# Antibody side chains at a strand and loop site on Giardia Sentrin

A cysteine on a beta strand was the landmark of this site on Sentrin from Giardia intestinalis. Around it lay a methionine, two lysines and an acidic loop, all facing an antibody Fv. Every structure and binding effect described here was computed, not measured.

Target sequence: MDDEGDVPPIERKPEAEVKPEQAQKIMIKVSDEHENAICFKVKMTTALSKVFDAYCSKNSLQRGDVRFYFNGARVSDTATPKSLDMAENDIIEVMRNQIGGH

Starting Fv: VH: QVQLVQSGAEVKKPGASVKVSCKASGYTFTNYLMNWVRQAPGQGLEWMGWIYPGAGFTNYAQKVQGRVTMTADTSTSTAYMDLRSLRSDDTAVYYCARLAIVRGASALDVWGQGTTVTVSS VL: DIVMTQTPLSLSVTPGQPASISCKSSQSLLRRDGIRFFYWYLQKPGQPPQLLIYKASNRFSGVPDRFSGSGSGTDFTLKISRVEAEDVGIYYCMQNDGRPITFGQGTKVEIK

Folding the sequences together gives this model.
């Protein structure tokens, strides 16, 4: 991620200042198999592991008891909304592991 | 039987404020975004913003940013929309609508009955 | 903002005849997993809007099979195979794919 490279000194217009992409937040949803969801407001660069930890804490779940999926693929702990090309309103699906599936 | 019941009609003068309530029942209030959508007389639907009662997050339409505050009281399962510095072009029916996941899509699936707000001098 | 443009804005239909409503979005609503966040709503006289179609082509619960939807990312169509009296009202397309939520201008359907 390069947020400061090669920016020349330029005059800025008062109304048209562009914010870096990583400063913007999107709303995403984490939904179980019954379509009950918790919404999270996250930066594009936030590690999704933080979202998953918060989801598990809110639902009194152990992190090892669930898996998280986006577009049918399991989401890694290092994934970010940016790395997954996520947008506003995107849905991460959570699935409980089967008994003994840790 | 998910239900959204709104407060009654309001008549206001320009420059005043209005606060519309939306009482939810039949579902877990904190799990769903509550949206506000308005409709001026003879006009289409215009999205105003949403609140997530579970965490108090809000997102406002740019056109009303700075004049609107959306809040929620989780103890009464009631959402509120407070619109300040009213103008005559704020005359509209104001709807609350729940955003829910429907087969993997986020849809406005349940709407309140609407609250008529008239702004006239 | 994603602009949703409906045509026609008004439609007068003989009972039992088909109707077709077009909605065009200013940006593609096609995601890697298809069209997820495109909808049709009906607002009957004196009522709030009600959901008809989600994901461009899926009928919501209780919606008659004479309603059908299709879409190609920017071009969407709602068809009513045989218009009945209860179908009178204003039809809106909606997107929730980008920020903010936006609606089409509405298409008023009347029986002539």
């Amino acid at each position: 991620m390069d947020d400061e490279g090669d920016v020349p000194p330029i005059e800025r217009k008062p109304e048209a200042e562009v914010k870096p992409e990583q400063a913007q937040k999107i709303m995403i949803k984490v939904s179980d198999e019954h379509e009950n969801a918790i919404c999270f407001k996250v930066k594009m660069t936030t590690a999704l592991s933080k979202v998953f930890d918060a989801y598990c804490s809110k639902n009194s779940l152990q992190r090892g008891d669930v898996r998280f999926y986006f577009n049918g693929a399991r989401v890694s702990d290092t994934a970010t909304p940016k790395s997954l090309d996520m947008a506003e309103n995107d849905i991460i699906e959570v699935m409980r592991n089967q008994i003994g599936g840790h | 039987q998910v239900q959204l019941v709104q407060s009654g009609a309001e008549v206001k003068k320009p420059g005043a404020s209005v606060k519309v309530s939306c009482k939810a029942s039949g579902y877990t209030f904190t799990n769903y975004l509550m949206n506000w959508v308005r409709q001026a007389p003879g006009q289409g639907l215009e999205w105003m913003g949403w609140i997530y009662p579970g965490a108090g997050f809000t997102n406002y339409a740019q056109k009303v940013q700075g004049r609107v505050t959306m809040t929620a009281d989780t103890s009464t399962s009631t959402a509120y929309m407070d619109l300040r510095s009213l103008r005559s072009d704020d005359t509209a029916v104001y709807y609350c609508a729940r955003l829910a996941i429907v087969r993997g899509a986020s849809a406005l699936d349940v709407w309140g009955q609407g609250t008529t707000v008239t702004v006239s001098s | 903002d994603i602009v949703m443009t409906q045509t026609p804005l008004s439609l007068s239909v003989t009972p039992g005849q088909p109707a077709s409503i077009s909605c065009k979005s200013s940006q593609s609503l096609l995601r890697r997993d298809g069209i997820r966040f495109f909808y049709w709503y009906l607002q009957k006289p004196g009522q709030p809007p009600q959901l008809l179609i989600y994901k461009a082509s899926n009928r919501f619960s209780g919606v008659p099979d004479r309603f059908s939807g299709s879409g190609s990312g920017t071009d969407f169509t709602l068809k009513i195979s045989r218009v009945e009296a209860e179908d009178v009202g204003i039809y809106y397309c909606m997107q929730n794919d980008g920020r903010p939520i936006t609606f089409g201008q509405g298409t008023k359907v009347e029986i002539k």

Numbering runs sequentially along each chain, without an antibody scheme. Binder residues are marked heavy or light, and all others belong to the target.

## The heavy CDRs and light CDR-L1 and CDR-L3

In this model, heavy Phe57Tyr, heavy Arg103Val and light Asn96Ser together appeared to leave the Fv worse at binding. Originally, heavy Phe57 lay against Lys41, the heavy Arg103 backbone hydrogen-bonded to Glu35, and light Asn96 bonded to Asn89. The mutant could not be placed reliably, so its contacts offered no explanation.

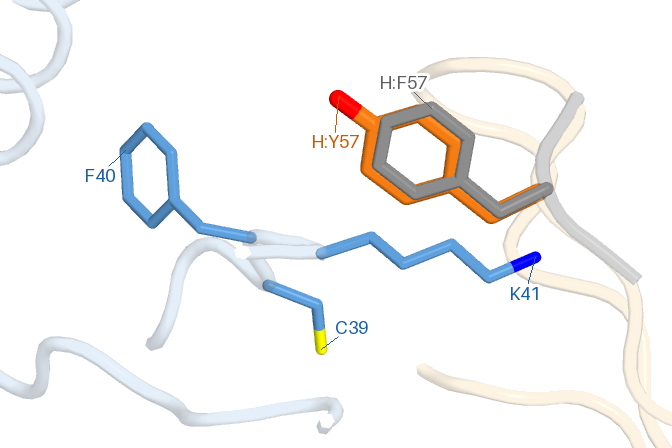
Heavy Phe57Tyr laid onto the earlier pose, with the old side chain gray, the new one orange, and target Cys39, Phe40 and Lys41 blue. Only one of the repeated predictions is pictured each time, with dashes for its possible hydrogen bonds; a bond that most other predictions lack is treated as absent in the text.

Computationally, the mutant carrying heavy Ile101Gly, light Arg32Glu and light Asn96Phe bound unfavorably compared with the start, still the running best. Heavy Ile101 had rested on Lys29, Glu35 and Ile91, while light Arg32 grazed Asn71 and Asp85. Glycine would give up that packing, and phenylalanine could not reproduce light Asn96's side-chain bond to Asn89. Without a trustworthy pose, both remained only possible causes.

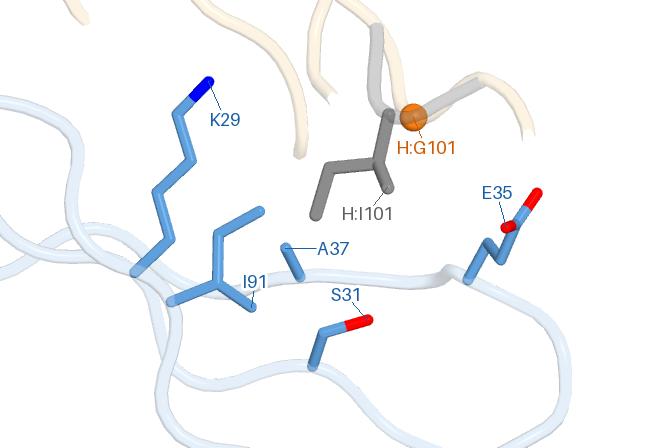
Heavy Ile101Gly laid onto the earlier pose, near target Lys29, Glu35 and Ile91.

## CDR-H3 and CDR-H2 against the strands

For heavy Leu99Glu, predicted association was strongly favored over the running best, and the swap was kept. Leucine at this CDR-H3 position had scarcely reached Lys29, whereas glutamate formed a salt bridge with it. Giving the lysine a countercharge probably drove the gain, though the pose also shifted. Heavy Asn31 gained a backbone bond to Ala37 and heavy Tyr32 met Glu35 and Asn36, while heavy Ile101 left Lys29 and light Asn96 lost its backbone bond to Asn89.

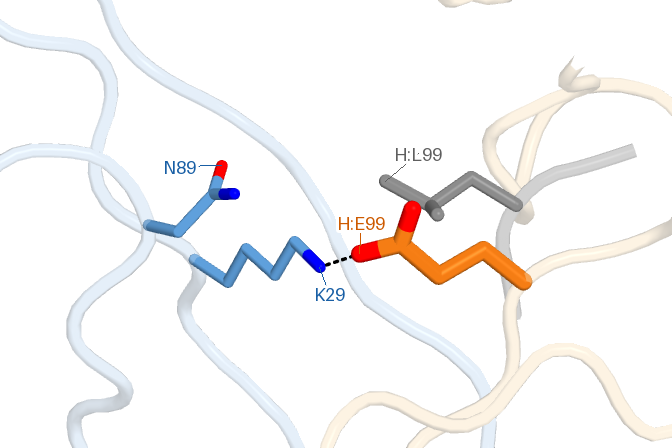
Heavy Leu99Glu with target Lys29 and Asn89.

Heavy Phe57Trp with heavy Ser106Asn was predicted to benefit binding, and both were carried forward. In CDR-H2, phenylalanine had covered Phe40 and Lys41, and the larger indole also reached Met27 and Cys39. Heavy Asn106 kept serine's hydrogen bond to Lys29, leaned against that lysine and added a bond to the Asn89 backbone. Heavy Ile101 regained Lys29, while the recent heavy Asn31 and Tyr32 contacts disappeared. Wider nonpolar coverage, extra hydrogen bonding or both could have helped.

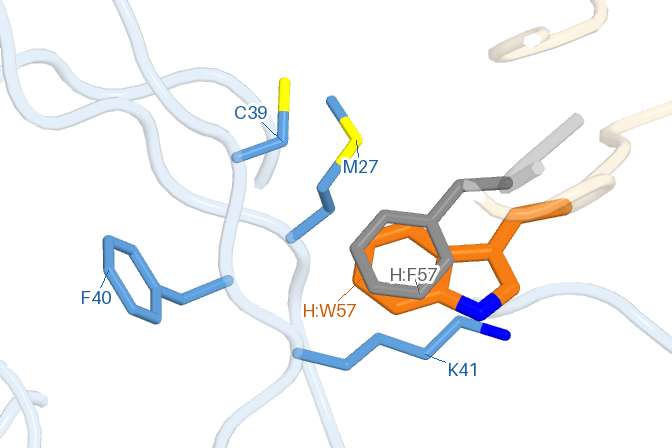
Heavy Phe57Trp with target Met27, Cys39, Phe40 and Lys41.

## The light chain beside the target loops

In the model, light Asp33Asn, Arg36Lys and Asn96Asp appeared to make the Fv a better binder, and all three joined the running best. Light position 33 stopped touching Asn71 steadily, light 36 lost its hydrogen bond to that residue, and light 96 still only brushed Asn89. Light Arg31 also lost its salt bridge to Asp90. These contacts did not explain the improvement.

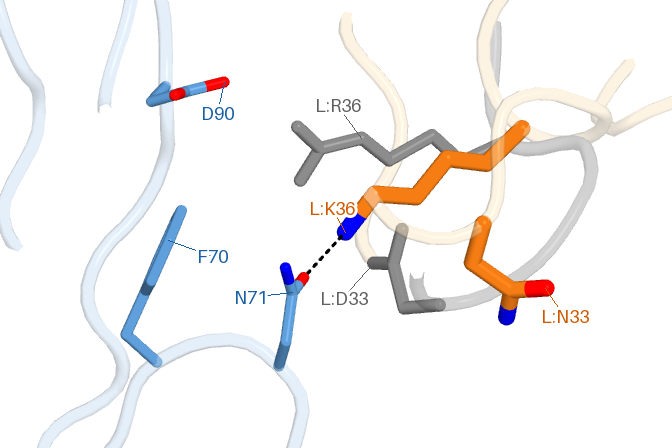
Light Arg36Lys and Asp33Asn with target Phe70, Asn71 and Asp90.

## Around target Cys39, Lys29 and Ile91

With heavy Tyr52Ser and heavy Glu99Tyr, computed binding compared very unfavorably with the running best. Heavy Tyr52 had covered Cys39, and heavy Glu99 had paired with Lys29 while hydrogen-bonding to Asn89. No dependable pose emerged, and losing either the ring or the charge could have been responsible.

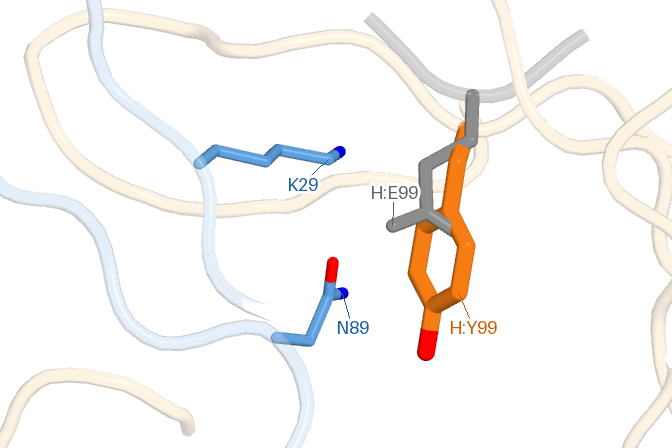
Heavy Glu99Tyr with target Lys29 and Asn89.

For heavy Tyr52Arg with heavy Asn59Gln, modelled association was strongly disfavored. Arginine still lay against Cys39, and glutamine, like asparagine, hardly touched Glu88. Elsewhere, heavy Ile101 lost Glu35 and light Arg31 regained Asp90. A flexible cation may have suited the cysteine less well than a ring, but the two swaps were not separated.

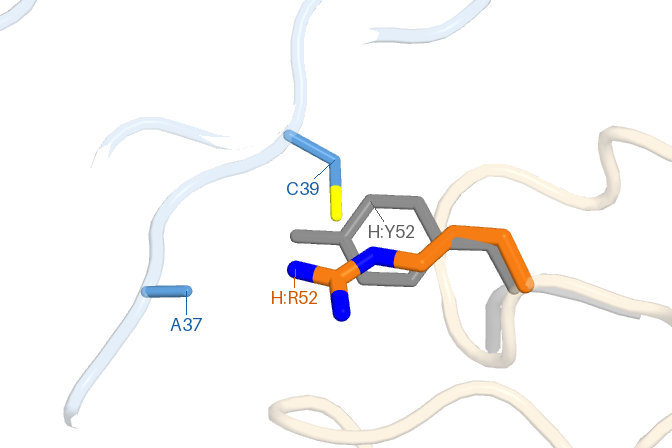
Heavy Tyr52Arg with target Ala37 and Cys39.

Heavy Ile101Ser with light Phe37Lys was likely detrimental to binding, by prediction. Serine retained Ile91 but lost isoleucine's contacts with Lys29 and Glu35. The heavy Arg103 backbone also released Glu35, although heavy Tyr32 picked up Glu35 and Asn36. Light Lys37 formed a salt bridge to Asp90, which phenylalanine had only skimmed. The new polar contacts apparently did not make up for what was removed.

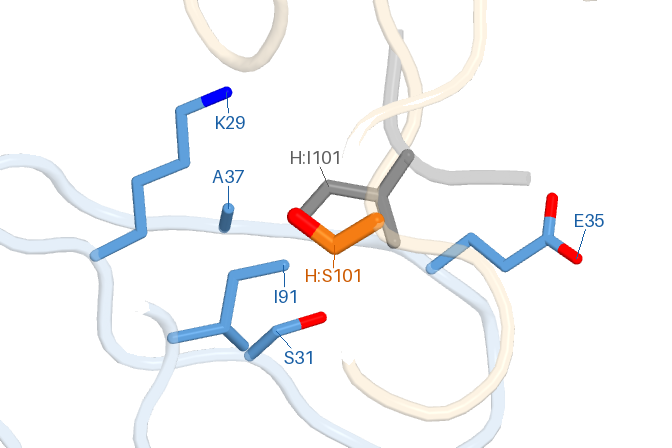
Heavy Ile101Ser with target Lys29, Glu35 and Ile91.

In this model, heavy Glu99Thr, heavy Ile101Leu and light Arg32Gly left the Fv far worse at binding. Threonine made only glancing contact with Lys29, leucine held Glu35 and Ile91 but not Lys29, and glycine erased the salt bridge that light Arg32 had by then formed with Asp90. Stripping partners from Lys29 was a plausible cause, despite new contacts such as heavy Trp50 against Glu88.

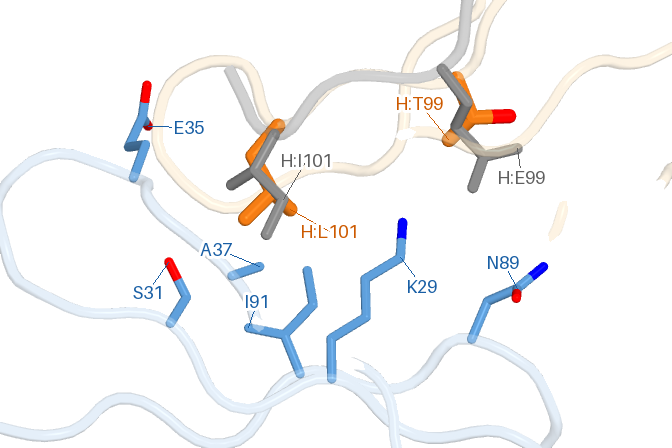
Heavy Ile101Leu and Glu99Thr with target Lys29, Glu35, Asn89 and Ile91.

Computationally, the heavy Tyr52Phe mutant bound comparably to the running best, so tyrosine stayed. Both rings sat on Cys39, suggesting that the hydroxyl contributed little.

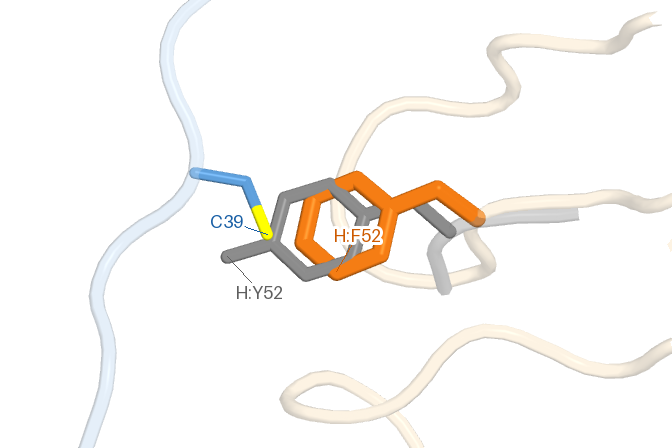
Heavy Tyr52Phe with target Cys39.

For heavy Glu99Leu, heavy Asn106Tyr and light Gly98Arg, predicted association was heavily disfavored. Both original heavy side chains had engaged Lys29 and Asn89, while light Gly98 sat at the fringe of Ala87 and Glu88. The mutant's pose was uncertain, but replacing an acid and a small amide with greasier groups could have dismantled that polar network.

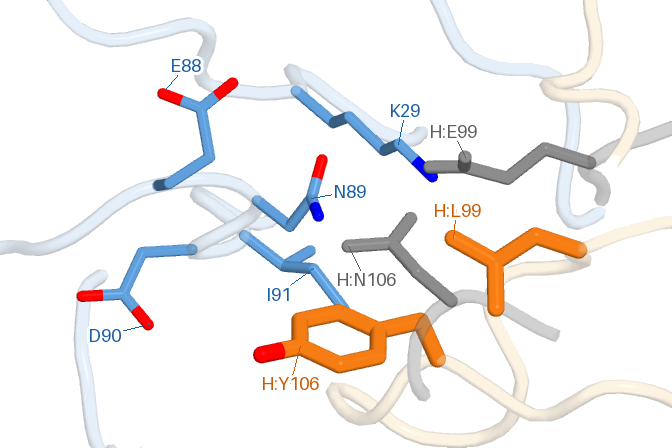
Heavy Asn106Tyr and Glu99Leu with target Lys29, Glu88, Asn89, Asp90 and Ile91.

## The CDR-H2 and CDR-L1 flanks

Heavy Trp57Asp with heavy Val102Tyr was expected to be detrimental relative to the running best. Aspartate made a salt bridge to Lys41 and still touched Met27, but gave up tryptophan's coverage of Cys39 and Phe40. Heavy position 102 only grazed Glu35 either way. The charge pair seemed a poor trade for a broad ring, though the second swap could have contributed.

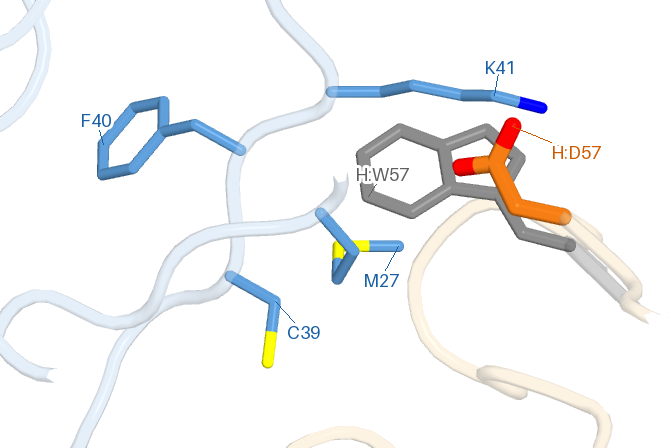
Heavy Trp57Asp with target Met27, Cys39, Phe40 and Lys41.

In the model, light Leu30Gln appeared to leave binding no better or worse, and it was not kept. Neither side chain at this CDR-L1 position made lasting contact with the target.

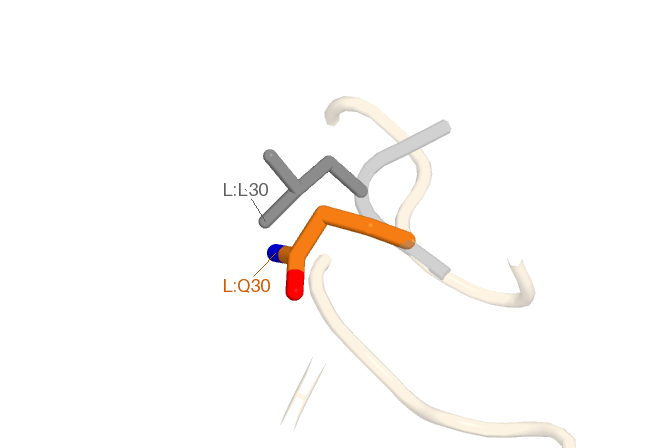
Light Leu30Gln, with no target residue close enough to draw.

The heavy Asn59Lys mutant was computed to bind comparably to the running best, which stayed unchanged. Like asparagine, lysine remained at the edge of Glu88 and formed no salt bridge. Light Arg31 paired with Asp90 and light Arg32 met Asp85, without evident benefit.

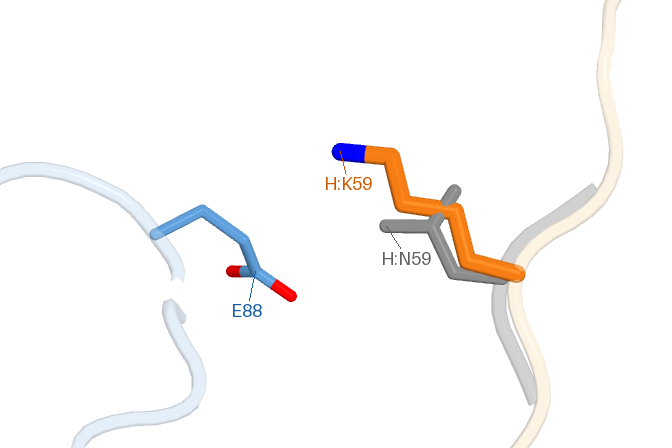
Heavy Asn59Lys with target Glu88.

For heavy Trp57Arg, modelled association was strongly disfavored. Arginine kept only Lys41, losing Met27, Cys39 and Phe40, and a new bond from heavy Tyr52 to the Cys39 backbone did not compensate. This single swap isolated the position's importance. Lost nonpolar coverage, plus a positive charge beside a lysine, probably explained the drop.

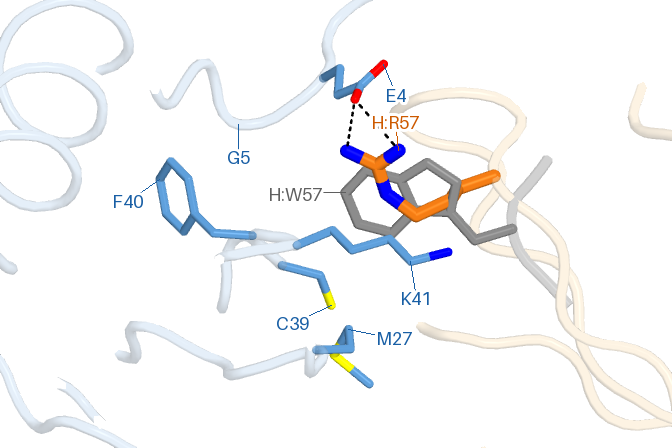
Heavy Trp57Arg with target Met27, Cys39, Phe40 and Lys41.

Light Arg32Tyr was predicted to be neutral for binding and was not adopted. It exchanged the Asp90 salt bridge for ring contact with Asn71, suggesting that this charge pair was replaceable.

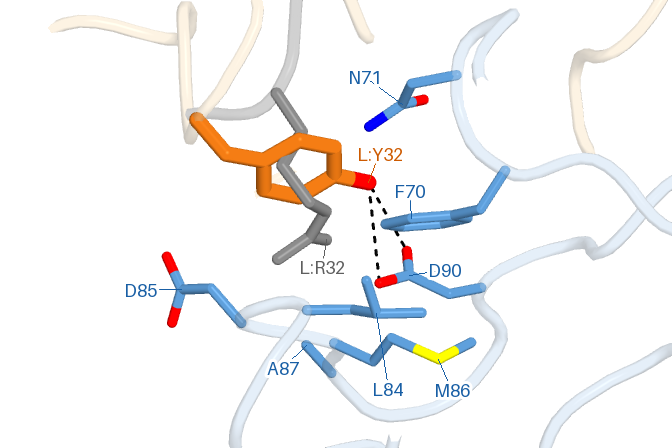
Light Arg32Tyr with target Asn71, Asp85 and Asp90.

## What this surface wanted

The overall best carried heavy Phe57Trp, Leu99Glu and Ser106Asn with light Asp33Asn, Arg36Lys and Asn96Asp. It was predicted to bind far better than the start, with a confidently modelled interface.

Final Fv: VH: QVQLVQSGAEVKKPGASVKVSCKASGYTFTNYLMNWVRQAPGQGLEWMGWIYPGAGWTNYAQKVQGRVTMTADTSTSTAYMDLRSLRSDDTAVYYCAREAIVRGANALDVWGQGTTVTVSS VL: DIVMTQTPLSLSVTPGQPASISCKSSQSLLRRNGIKFFYWYLQKPGQPPQLLIYKASNRFSGVPDRFSGSGSGTDFTLKISRVEAEDVGIYYCMQDDGRPITFGQGTKVEIK

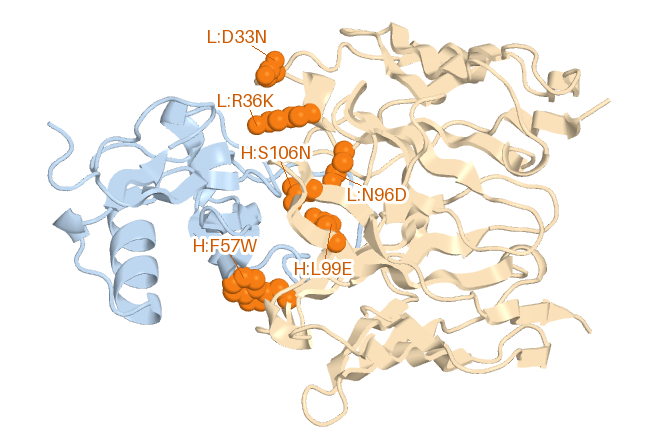
The whole final complex, with the target pale blue, the binder pale orange and side chains that differ from the start as orange spheres.

The predictions favored an interface carried mainly by the heavy chain. The clearest preference was for glutamate at heavy 99, opposite Lys29. Around it, the best design had asparagine at heavy 106 linking Lys29 to Asn89, and isoleucine at heavy 101 spanning Lys29, Glu35 and Ile91, though neither position was changed alone. Over Met27, Cys39, Phe40 and Lys41, the predictions favored aromatic cover: tryptophan at heavy 57, and either tyrosine or phenylalanine at heavy 52. Heavy Leu33 and Trp50 also touched Met27 but were never varied.

Heavy 59, light 30 and light 32 each tolerated a swap, and added salt bridges to Lys41 or Asp90 did not guarantee a predicted gain. The changes to avoid were arginine at heavy 57 and, on the less direct evidence of combined swaps, removing the acid at heavy 99, shrinking heavy 101, or giving up the ring at heavy 52 or 57.